User: What does this antibody Fv need in order to bind an Hpt domain-containing protein from Jannaschia?

Target: MIDTDRLAELESEIGAEDLGFIIAIYLEEADEMLARIDAGLSDEDHARALHFLRSGALNIGLRGVARASAELENSRDVSVPEETARLRTLLEESRVRLGTLLDAA

Starting Fv: VH: EVQLQQSGAELVRPGASVKLSCTASGFSIFVTLIHWVKQRPEQGLEWIGRIFLLLGMIEYDPSFQGKATITADTSSNTAYLELSSLTSEDTAVYYCTRARRLKEQYFDYWGQGTSVTVSS VL: DIQMTQSPASLSASVGETVTITCRASGNIDKYLAWYQQKQGKSPQLLVYNADNLADGVPSRFSGSGSGTQYSLKINSLQPEDFGSYYCQHYDYSSRYTFGGGTKLEVK

The predicted pose of the binder on its target:
């Protein structure tokens, strides 16, 4: 779900406050991107949306979101409602896990 | 040593495009916001936009939508500003600058500026 | 979007005088305001951040103040190197970055 080694690396580069701010920005943008997918996108823009979700998630250590986004980039055998429901669930689980990890510090 | 080194002056014709560069040393542009600012002769400062490579996010002031394109390359630690369909109103000095903090985005280091002159 | 109104647009003063430059925001900006100095032919340089914090290397004759919508930059005992242009800037990650119109400080 969460890559804690990646989070520690980022925190050492940018500090704890900016790490929390980056995570909040990503989660907000991810929610907006999922709303765009729900509203309907061209095949090209849909692929860009999934790439955004995967790339950002990898860079900030949201391993579960990154893995799911990569799978959906390669093959979308499910409906858009199933796709976005899966990603929303992973984003919410990541938010809860991050809240616990960051508060425990 | 933190520095932002910008490309040299440009003299270009109306309707052409130009691509300006801004190379960072002493820090990584991957985890930092790089902003672009325009200053026409004897005028004030205008914010153009910013790039945040870590999250793949690029934002423009609405007045620069369609005029400016911001890109960057982590391997060369360089940000770029491309200006299209040039007119005399694009004649200006263009600065790249760094925001030290992500939440409090004041600009602590500025490039030396690149002069762009659009003339027929 | 927040609008920044900077005044005066130009100011003449003599070495040794004290001057004040003001910026008014169209809404509360919670001290997310910076001041920059730009000498003729040079890039802007940071003077003050978060309304009242001096940047490293800035002489103590410079000071920033303000809260809410009203902010000031004060320069005590002007030196010859202080003449040039000054800009305020509001910054907030969620909104656009807005510069004031600038103040040109000239020798009298």

Model: The site is mostly helical. The target's Leu10, Ile14, Phe21, Ile22, Ile25 and Tyr26 form a hydrophobic surface, bordered by Asn59 and the acidic Glu17, Asp18, Glu28 and Glu29. Heavy CDR-H2 and CDR-H3 make most of the contact. Binder residues are marked heavy or light and numbered sequentially along each chain. However plausible they look, all structures and outcomes here are computed, not measured.

User: Would heavy Lys103 to Ser disrupt binding?

Model: Yes, predicted binding drops. This CDR-H3 lysine lies against the target's Phe21. Serine keeps that contact and adds hydrogen bonds to Asp18, but these apparently cannot replace a positive charge near an acidic patch. The starting design remains the incumbent.

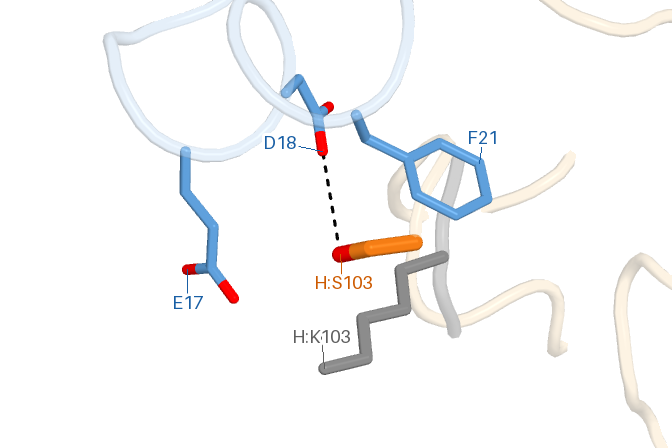
Heavy Lys103 to Ser, with the old side chain gray, the new one orange, and the target's Glu17, Asp18 and Phe21 blue. These views use one predicted model apiece and draw its polar contacts as dashes; some don't hold up in repeat predictions, and the text doesn't count them.

User: Do heavy Met57 to Phe and light Tyr32 to Asn improve binding?

Model: No, the mutant is predicted to bind worse. In CDR-H2, methionine reaches the target's Ile25 and Glu29, while the stiffer phenylalanine meets only Glu29. Neither residue at light 32 makes steady contact. Losing Ile25 may matter, though the mutations are not separated.

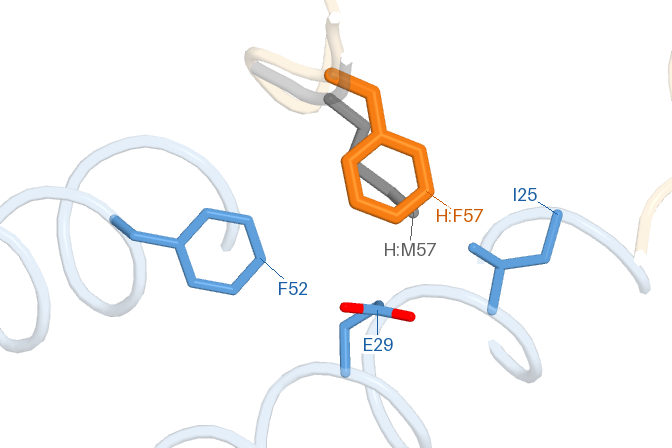
Heavy Met57 to Phe beside the target's Ile25, Glu29 and Phe52.

User: Would light Ser94 to Arg make a stronger or a weaker candidate?

Model: Stronger, the prediction suggests. This CDR-L3 serine has no steady partner, whereas arginine's long, positive side chain forms a salt bridge with the target's Glu28, the likely source of the gain. This mutant becomes the incumbent.

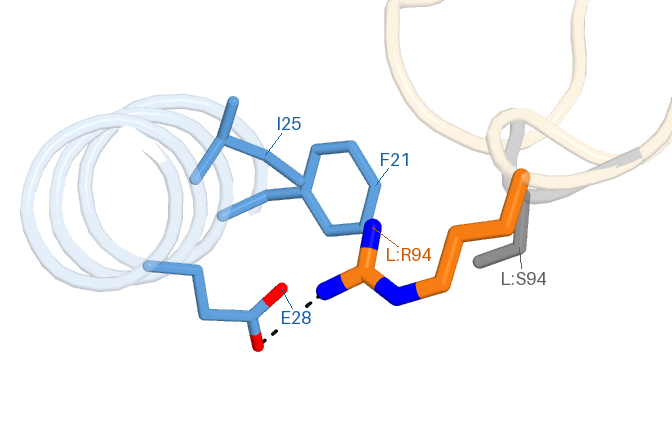
Light Ser94 to Arg beside the target's Phe21, Ile25 and Glu28.

User: Say whether heavy Leu53 to Gly with light Arg94 to Lys raises binding.

Model: It doesn't; modelled binding falls. Lysine preserves the bridge to the target's Glu28, and glycine loses only a faint touch on Asn59. Glycine might loosen CDR-H2, but the contacts explain little.

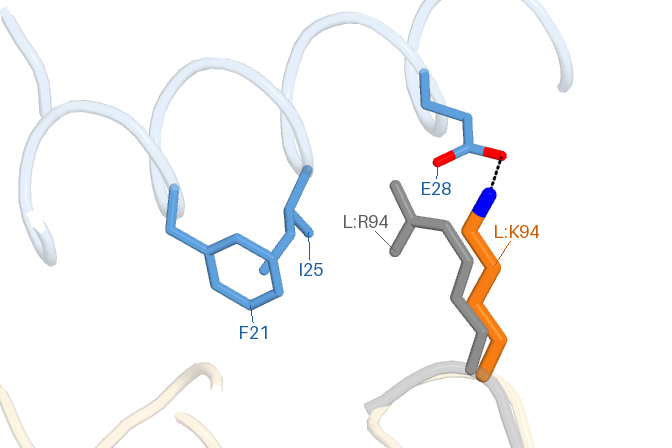
Light Arg94 to Lys beside the target's Phe21, Ile25 and Glu28.

User: Would heavy Leu54 to Phe with heavy Arg101 to Tyr disrupt binding?

Model: Yes, severely, in the prediction. Phenylalanine keeps leucine's contacts with the target's Leu10 and Asn59 and adds Ile22 and Ile60. Tyrosine, however, gives up arginine's salt bridges from CDR-H3 to Glu17 and Asp18, and only grazes Asp18. The lost charge is a plausible cause, though the ring's bulk at heavy 54 could contribute.

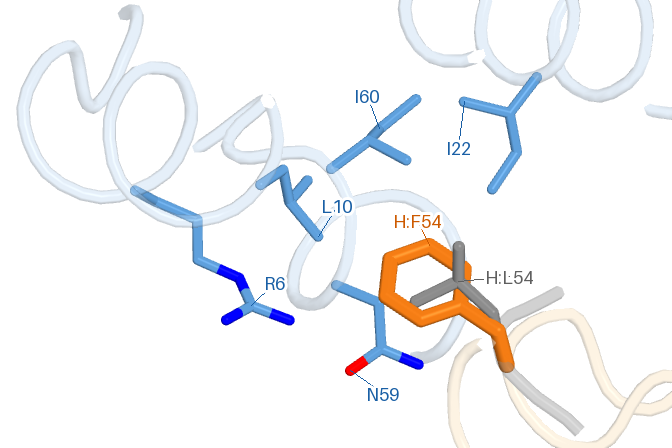
Heavy Leu54 to Phe among the target's Arg6, Leu10, Ile22, Asn59 and Ile60.

User: Do heavy Arg101 to Lys and light Tyr93 to Phe help?

Model: No, predicted binding stays about the same. Lysine still bridges to the target's Glu17, though not Asp18, and phenylalanine covers Phe21 and Ile25 as tyrosine does. Keeping the charge and the ring seems sufficient. The incumbent is unchanged.

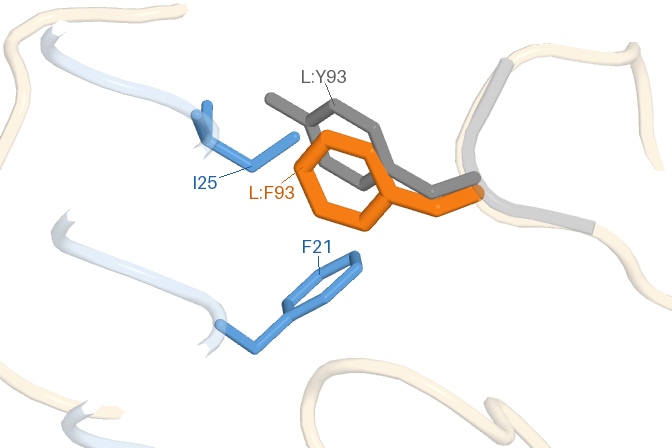
Light Tyr93 to Phe against the target's Phe21 and Ile25.

User: Is a mutant with heavy Leu102 to Pro and light Arg94 to His stronger or weaker?

Model: Stronger, as modelled. Proline retains leucine's contacts with the target's Asp18, Phe21 and Ile22, and heavy Lys103 gains a salt bridge to Glu17. Histidine loses the Glu28 bridge and only brushes Ile25 and Glu28. Proline may hold CDR-H3 in a useful shape, but neither mutation is tested alone. Both enter the incumbent.

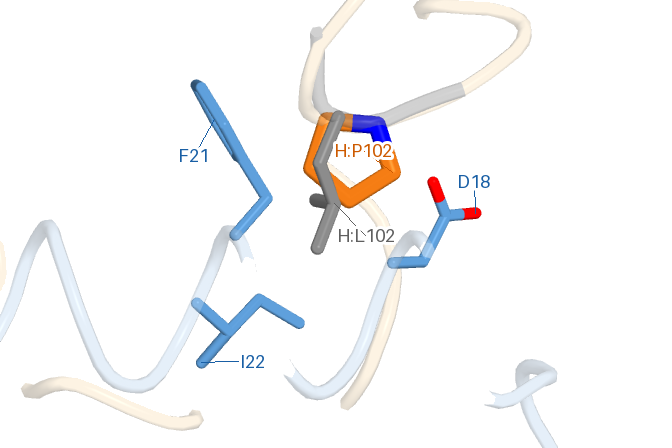
Heavy Leu102 to Pro against the target's Asp18, Phe21 and Ile22.

User: Say whether heavy Leu33 to Ile with heavy Leu54 to Ile raises binding.

Model: It does, by prediction. Heavy 33, in CDR-H1, has no steady target contact either way. At heavy 54, isoleucine trades contact with the target's Ile22 and Asn59 for Leu10 and Ile60, keeping the backbone hydrogen bond to Asn59. Its branching may fit that hydrophobic spot better, though heavy 33 could act indirectly. Both are carried forward.

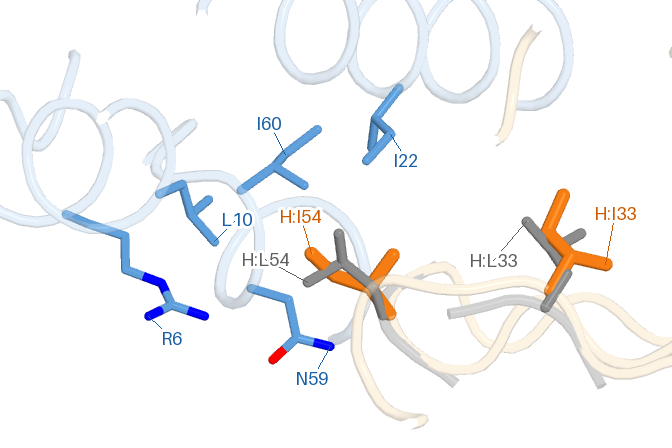
Heavy Leu54 to Ile and Leu33 to Ile, with the target's Arg6, Leu10, Ile22, Asn59 and Ile60.

User: Would heavy Phe52 to Tyr with heavy Ile54 to Leu disrupt binding?

Model: Yes, it is expected to weaken. Tyrosine rests on the target's Ile22 just as phenylalanine does. Leucine regains Ile22 and Asn59 but loses Ile60. Heavy Leu55 also slips off Ile22 and Ile60, and heavy Arg101 sits less snugly on Asp18. This fits a preference for isoleucine without clearing the added hydroxyl.

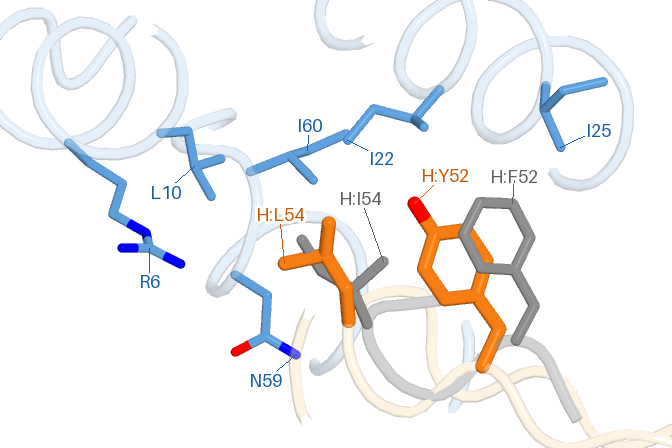
Heavy Ile54 to Leu and Phe52 to Tyr, with the target's Arg6, Leu10, Ile22, Ile25, Asn59 and Ile60.

User: Does heavy Ile54 to Tyr improve binding?

Model: No, computed binding is far worse. Tyrosine keeps the target's Leu10 and the backbone bond to Asn59 but loses Ile60, and heavy Lys103 loses its Glu17 bridge. A large ring with a polar tip probably fits poorly here and shifts the interface.

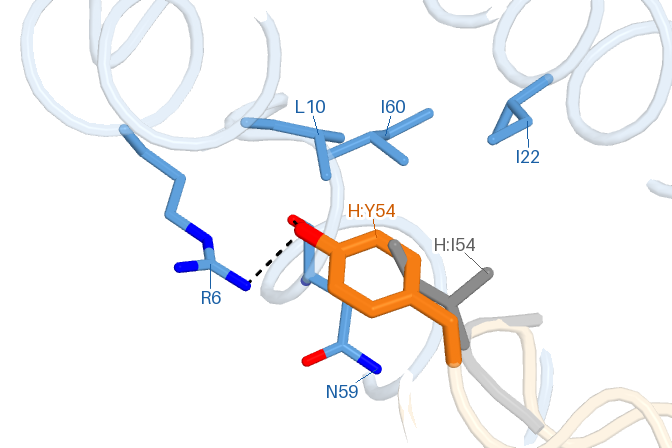
Heavy Ile54 to Tyr among the target's Arg6, Leu10, Ile22, Asn59 and Ile60.

User: Would heavy Leu55 to Tyr be stronger or weaker?

Model: Much weaker, the model suggests. This CDR-H2 leucine nestles among the target's Ile22, Ile25, Tyr26 and Ile60. Tyrosine adds a hydrogen bond to the Ile22 backbone but loses Ile25, and light His94 loses the hydrogen bond it makes to Glu28 in the incumbent. The pocket appears to suit a compact aliphatic group.

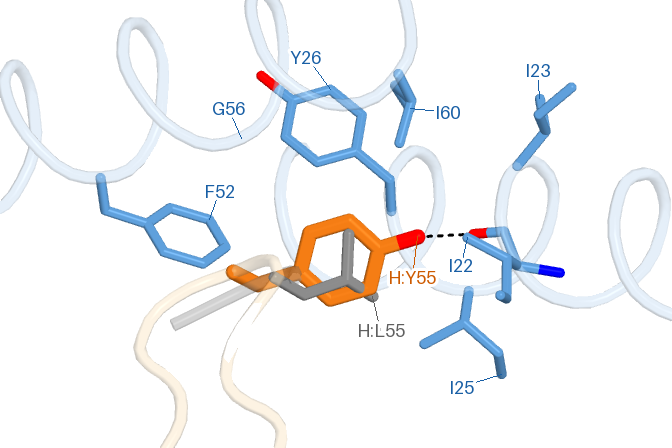
Heavy Leu55 to Tyr among the target's Ile22, Ile25, Tyr26 and Ile60.

User: Say whether heavy Ser28 to Gln raises binding.

Model: It doesn't; predicted binding is essentially flat. Both residues only skim the target's Glu13 from CDR-H1, so the extra length finds no real partner. Serine stays.

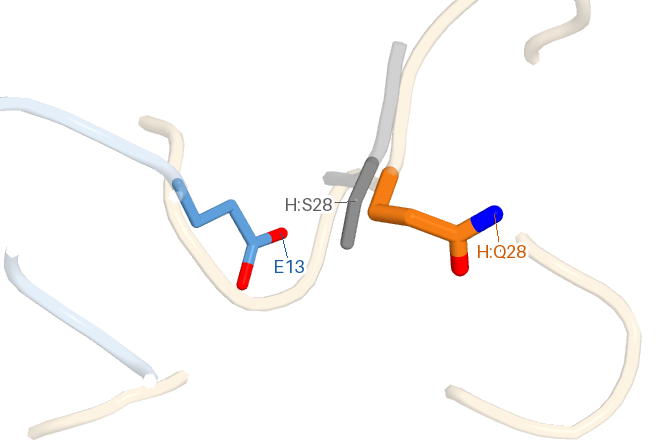
Heavy Ser28 to Gln near the target's Glu13.

User: Would heavy Phe30 to Ala with heavy Phe52 to Trp disrupt binding?

Model: Yes, a large loss is predicted. Alanine, in CDR-H1, loses phenylalanine's contact with the target's Asn59, and tryptophan moves from Ile22 to Ile25. Heavy Val31 leaves Glu13, and heavy Ile54 leaves Leu10 and Ile60. Shrinking one side chain while enlarging the other seems to unseat these loops.

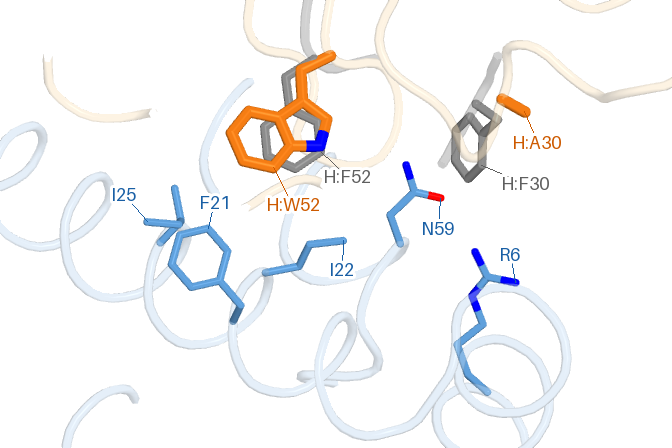
Heavy Phe52 to Trp and Phe30 to Ala, with the target's Arg6, Phe21, Ile22, Ile25 and Asn59.

User: Does heavy Ser28 to Gly help?

Model: No, modelled binding hardly moves. The faint contact with the target's Glu13 disappears, suggesting that this side chain contributes little. The incumbent stands.

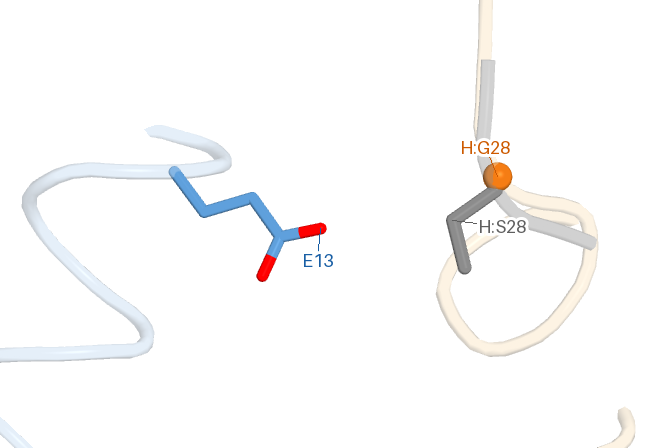
Heavy Ser28 to Gly near the target's Glu13.

User: Would heavy Arg101 to Tyr with heavy Lys103 to Gln be stronger or weaker?

Model: Far weaker, by prediction. Tyrosine still touches the target's Asp18 and glutamine touches Phe21, but the salt bridges to Glu17 and Asp18 vanish, as does lysine's hydrogen bond to the Ala105 backbone. Heavy Leu55 also loses Ile60. Neutral side chains seem a poor match for this acidic patch.

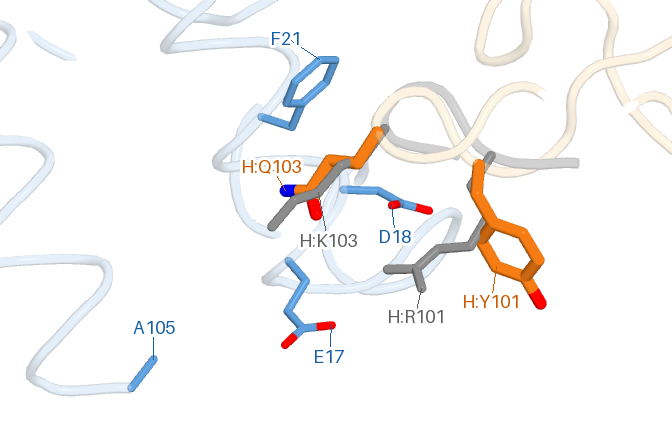
Heavy Lys103 to Gln and Arg101 to Tyr, with the target's Glu17, Asp18, Phe21 and Ala105.

User: Say whether heavy Val31 to Ala with heavy Leu55 to Thr raises binding.

Model: It doesn't; computed binding falls sharply. Alanine, in CDR-H1, keeps the target's Glu13 but loses Ile14, and threonine retains only Ile25 from leucine's pocket. Heavy Leu53 gains a backbone bond to Asn59, but heavy Ile54 loses Ile60, heavy Lys103 its Glu17 bridge, and light His94 its Glu28 bond. The smaller side chains probably leave hydrophobic space unfilled.

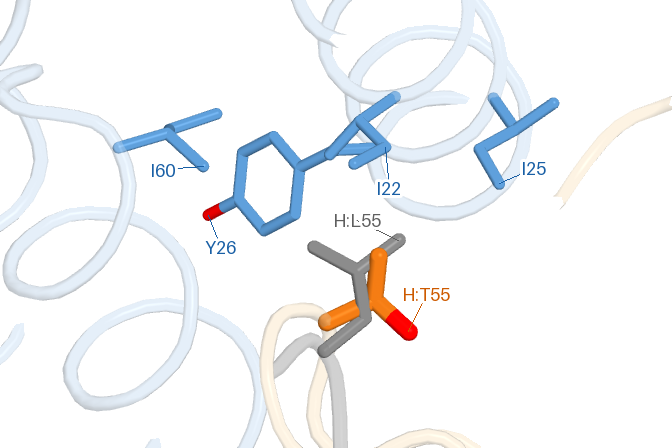
Heavy Leu55 to Thr among the target's Ile22, Ile25, Tyr26 and Ile60.

User: Would heavy Phe52 to Trp with light Tyr93 to Leu disrupt binding?

Model: Yes, predicted binding declines. Leucine keeps tyrosine's contacts with the target's Phe21 and Ile25, while tryptophan again swaps Ile22 for Ile25. Heavy Val31 loses Glu13, heavy Leu55 loses Ile60, and heavy Met57 loses Ile25. Tryptophan may crowd its neighbours, though removing the light-chain ring could also hurt.

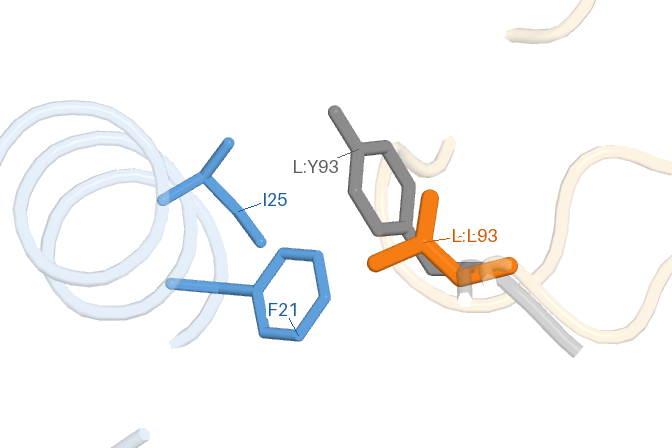
Light Tyr93 to Leu against the target's Phe21 and Ile25.

User: Which design is best overall?

Model: The incumbent, carrying heavy Leu33 to Ile, Leu54 to Ile and Leu102 to Pro, plus light Ser94 to His. It is predicted to bind far better than the start, with a confidently modelled interface.

Final Fv: VH: EVQLQQSGAELVRPGASVKLSCTASGFSIFVTIIHWVKQRPEQGLEWIGRIFLILGMIEYDPSFQGKATITADTSSNTAYLELSSLTSEDTAVYYCTRARRPKEQYFDYWGQGTSVTVSS VL: DIQMTQSPASLSASVGETVTITCRASGNIDKYLAWYQQKQGKSPQLLVYNADNLADGVPSRFSGSGSGTQYSLKINSLQPEDFGSYYCQHYDYHSRYTFGGGTKLEVK

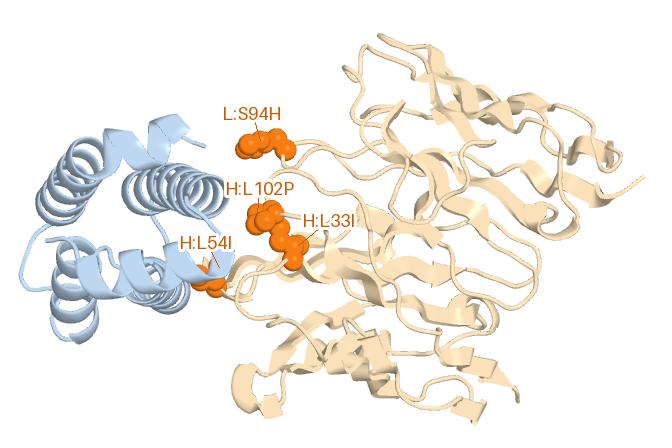
The final complex, with the target pale blue, the binder pale orange, and side chains that differ from the start as orange spheres.

User: What does this target want from a binder?

Model: The predictions favor close-fitting hydrophobic side chains flanked by positive charge. Heavy Ile54 and Leu55 cover the target's Leu10, Ile22, Ile25, Tyr26 and Ile60, with a backbone bond to Asn59, supported by heavy Phe30, Val31, Phe52 and Met57. Heavy 101 and 103 do best as cations facing Glu17 and Asp18, with proline between them. Light 93 suits tyrosine or phenylalanine over Phe21 and Ile25, and light 94 a polar partner for Glu28, such as histidine or arginine. Heavy 28 is tolerant.

They disfavor tyrosine at heavy 54 or 55 and loss of the CDR-H3 charges. On the less certain evidence of paired mutations, they also disfavor enlarging heavy 52, a ring at heavy 57, and shrinking heavy 30, 31, 53 or 55.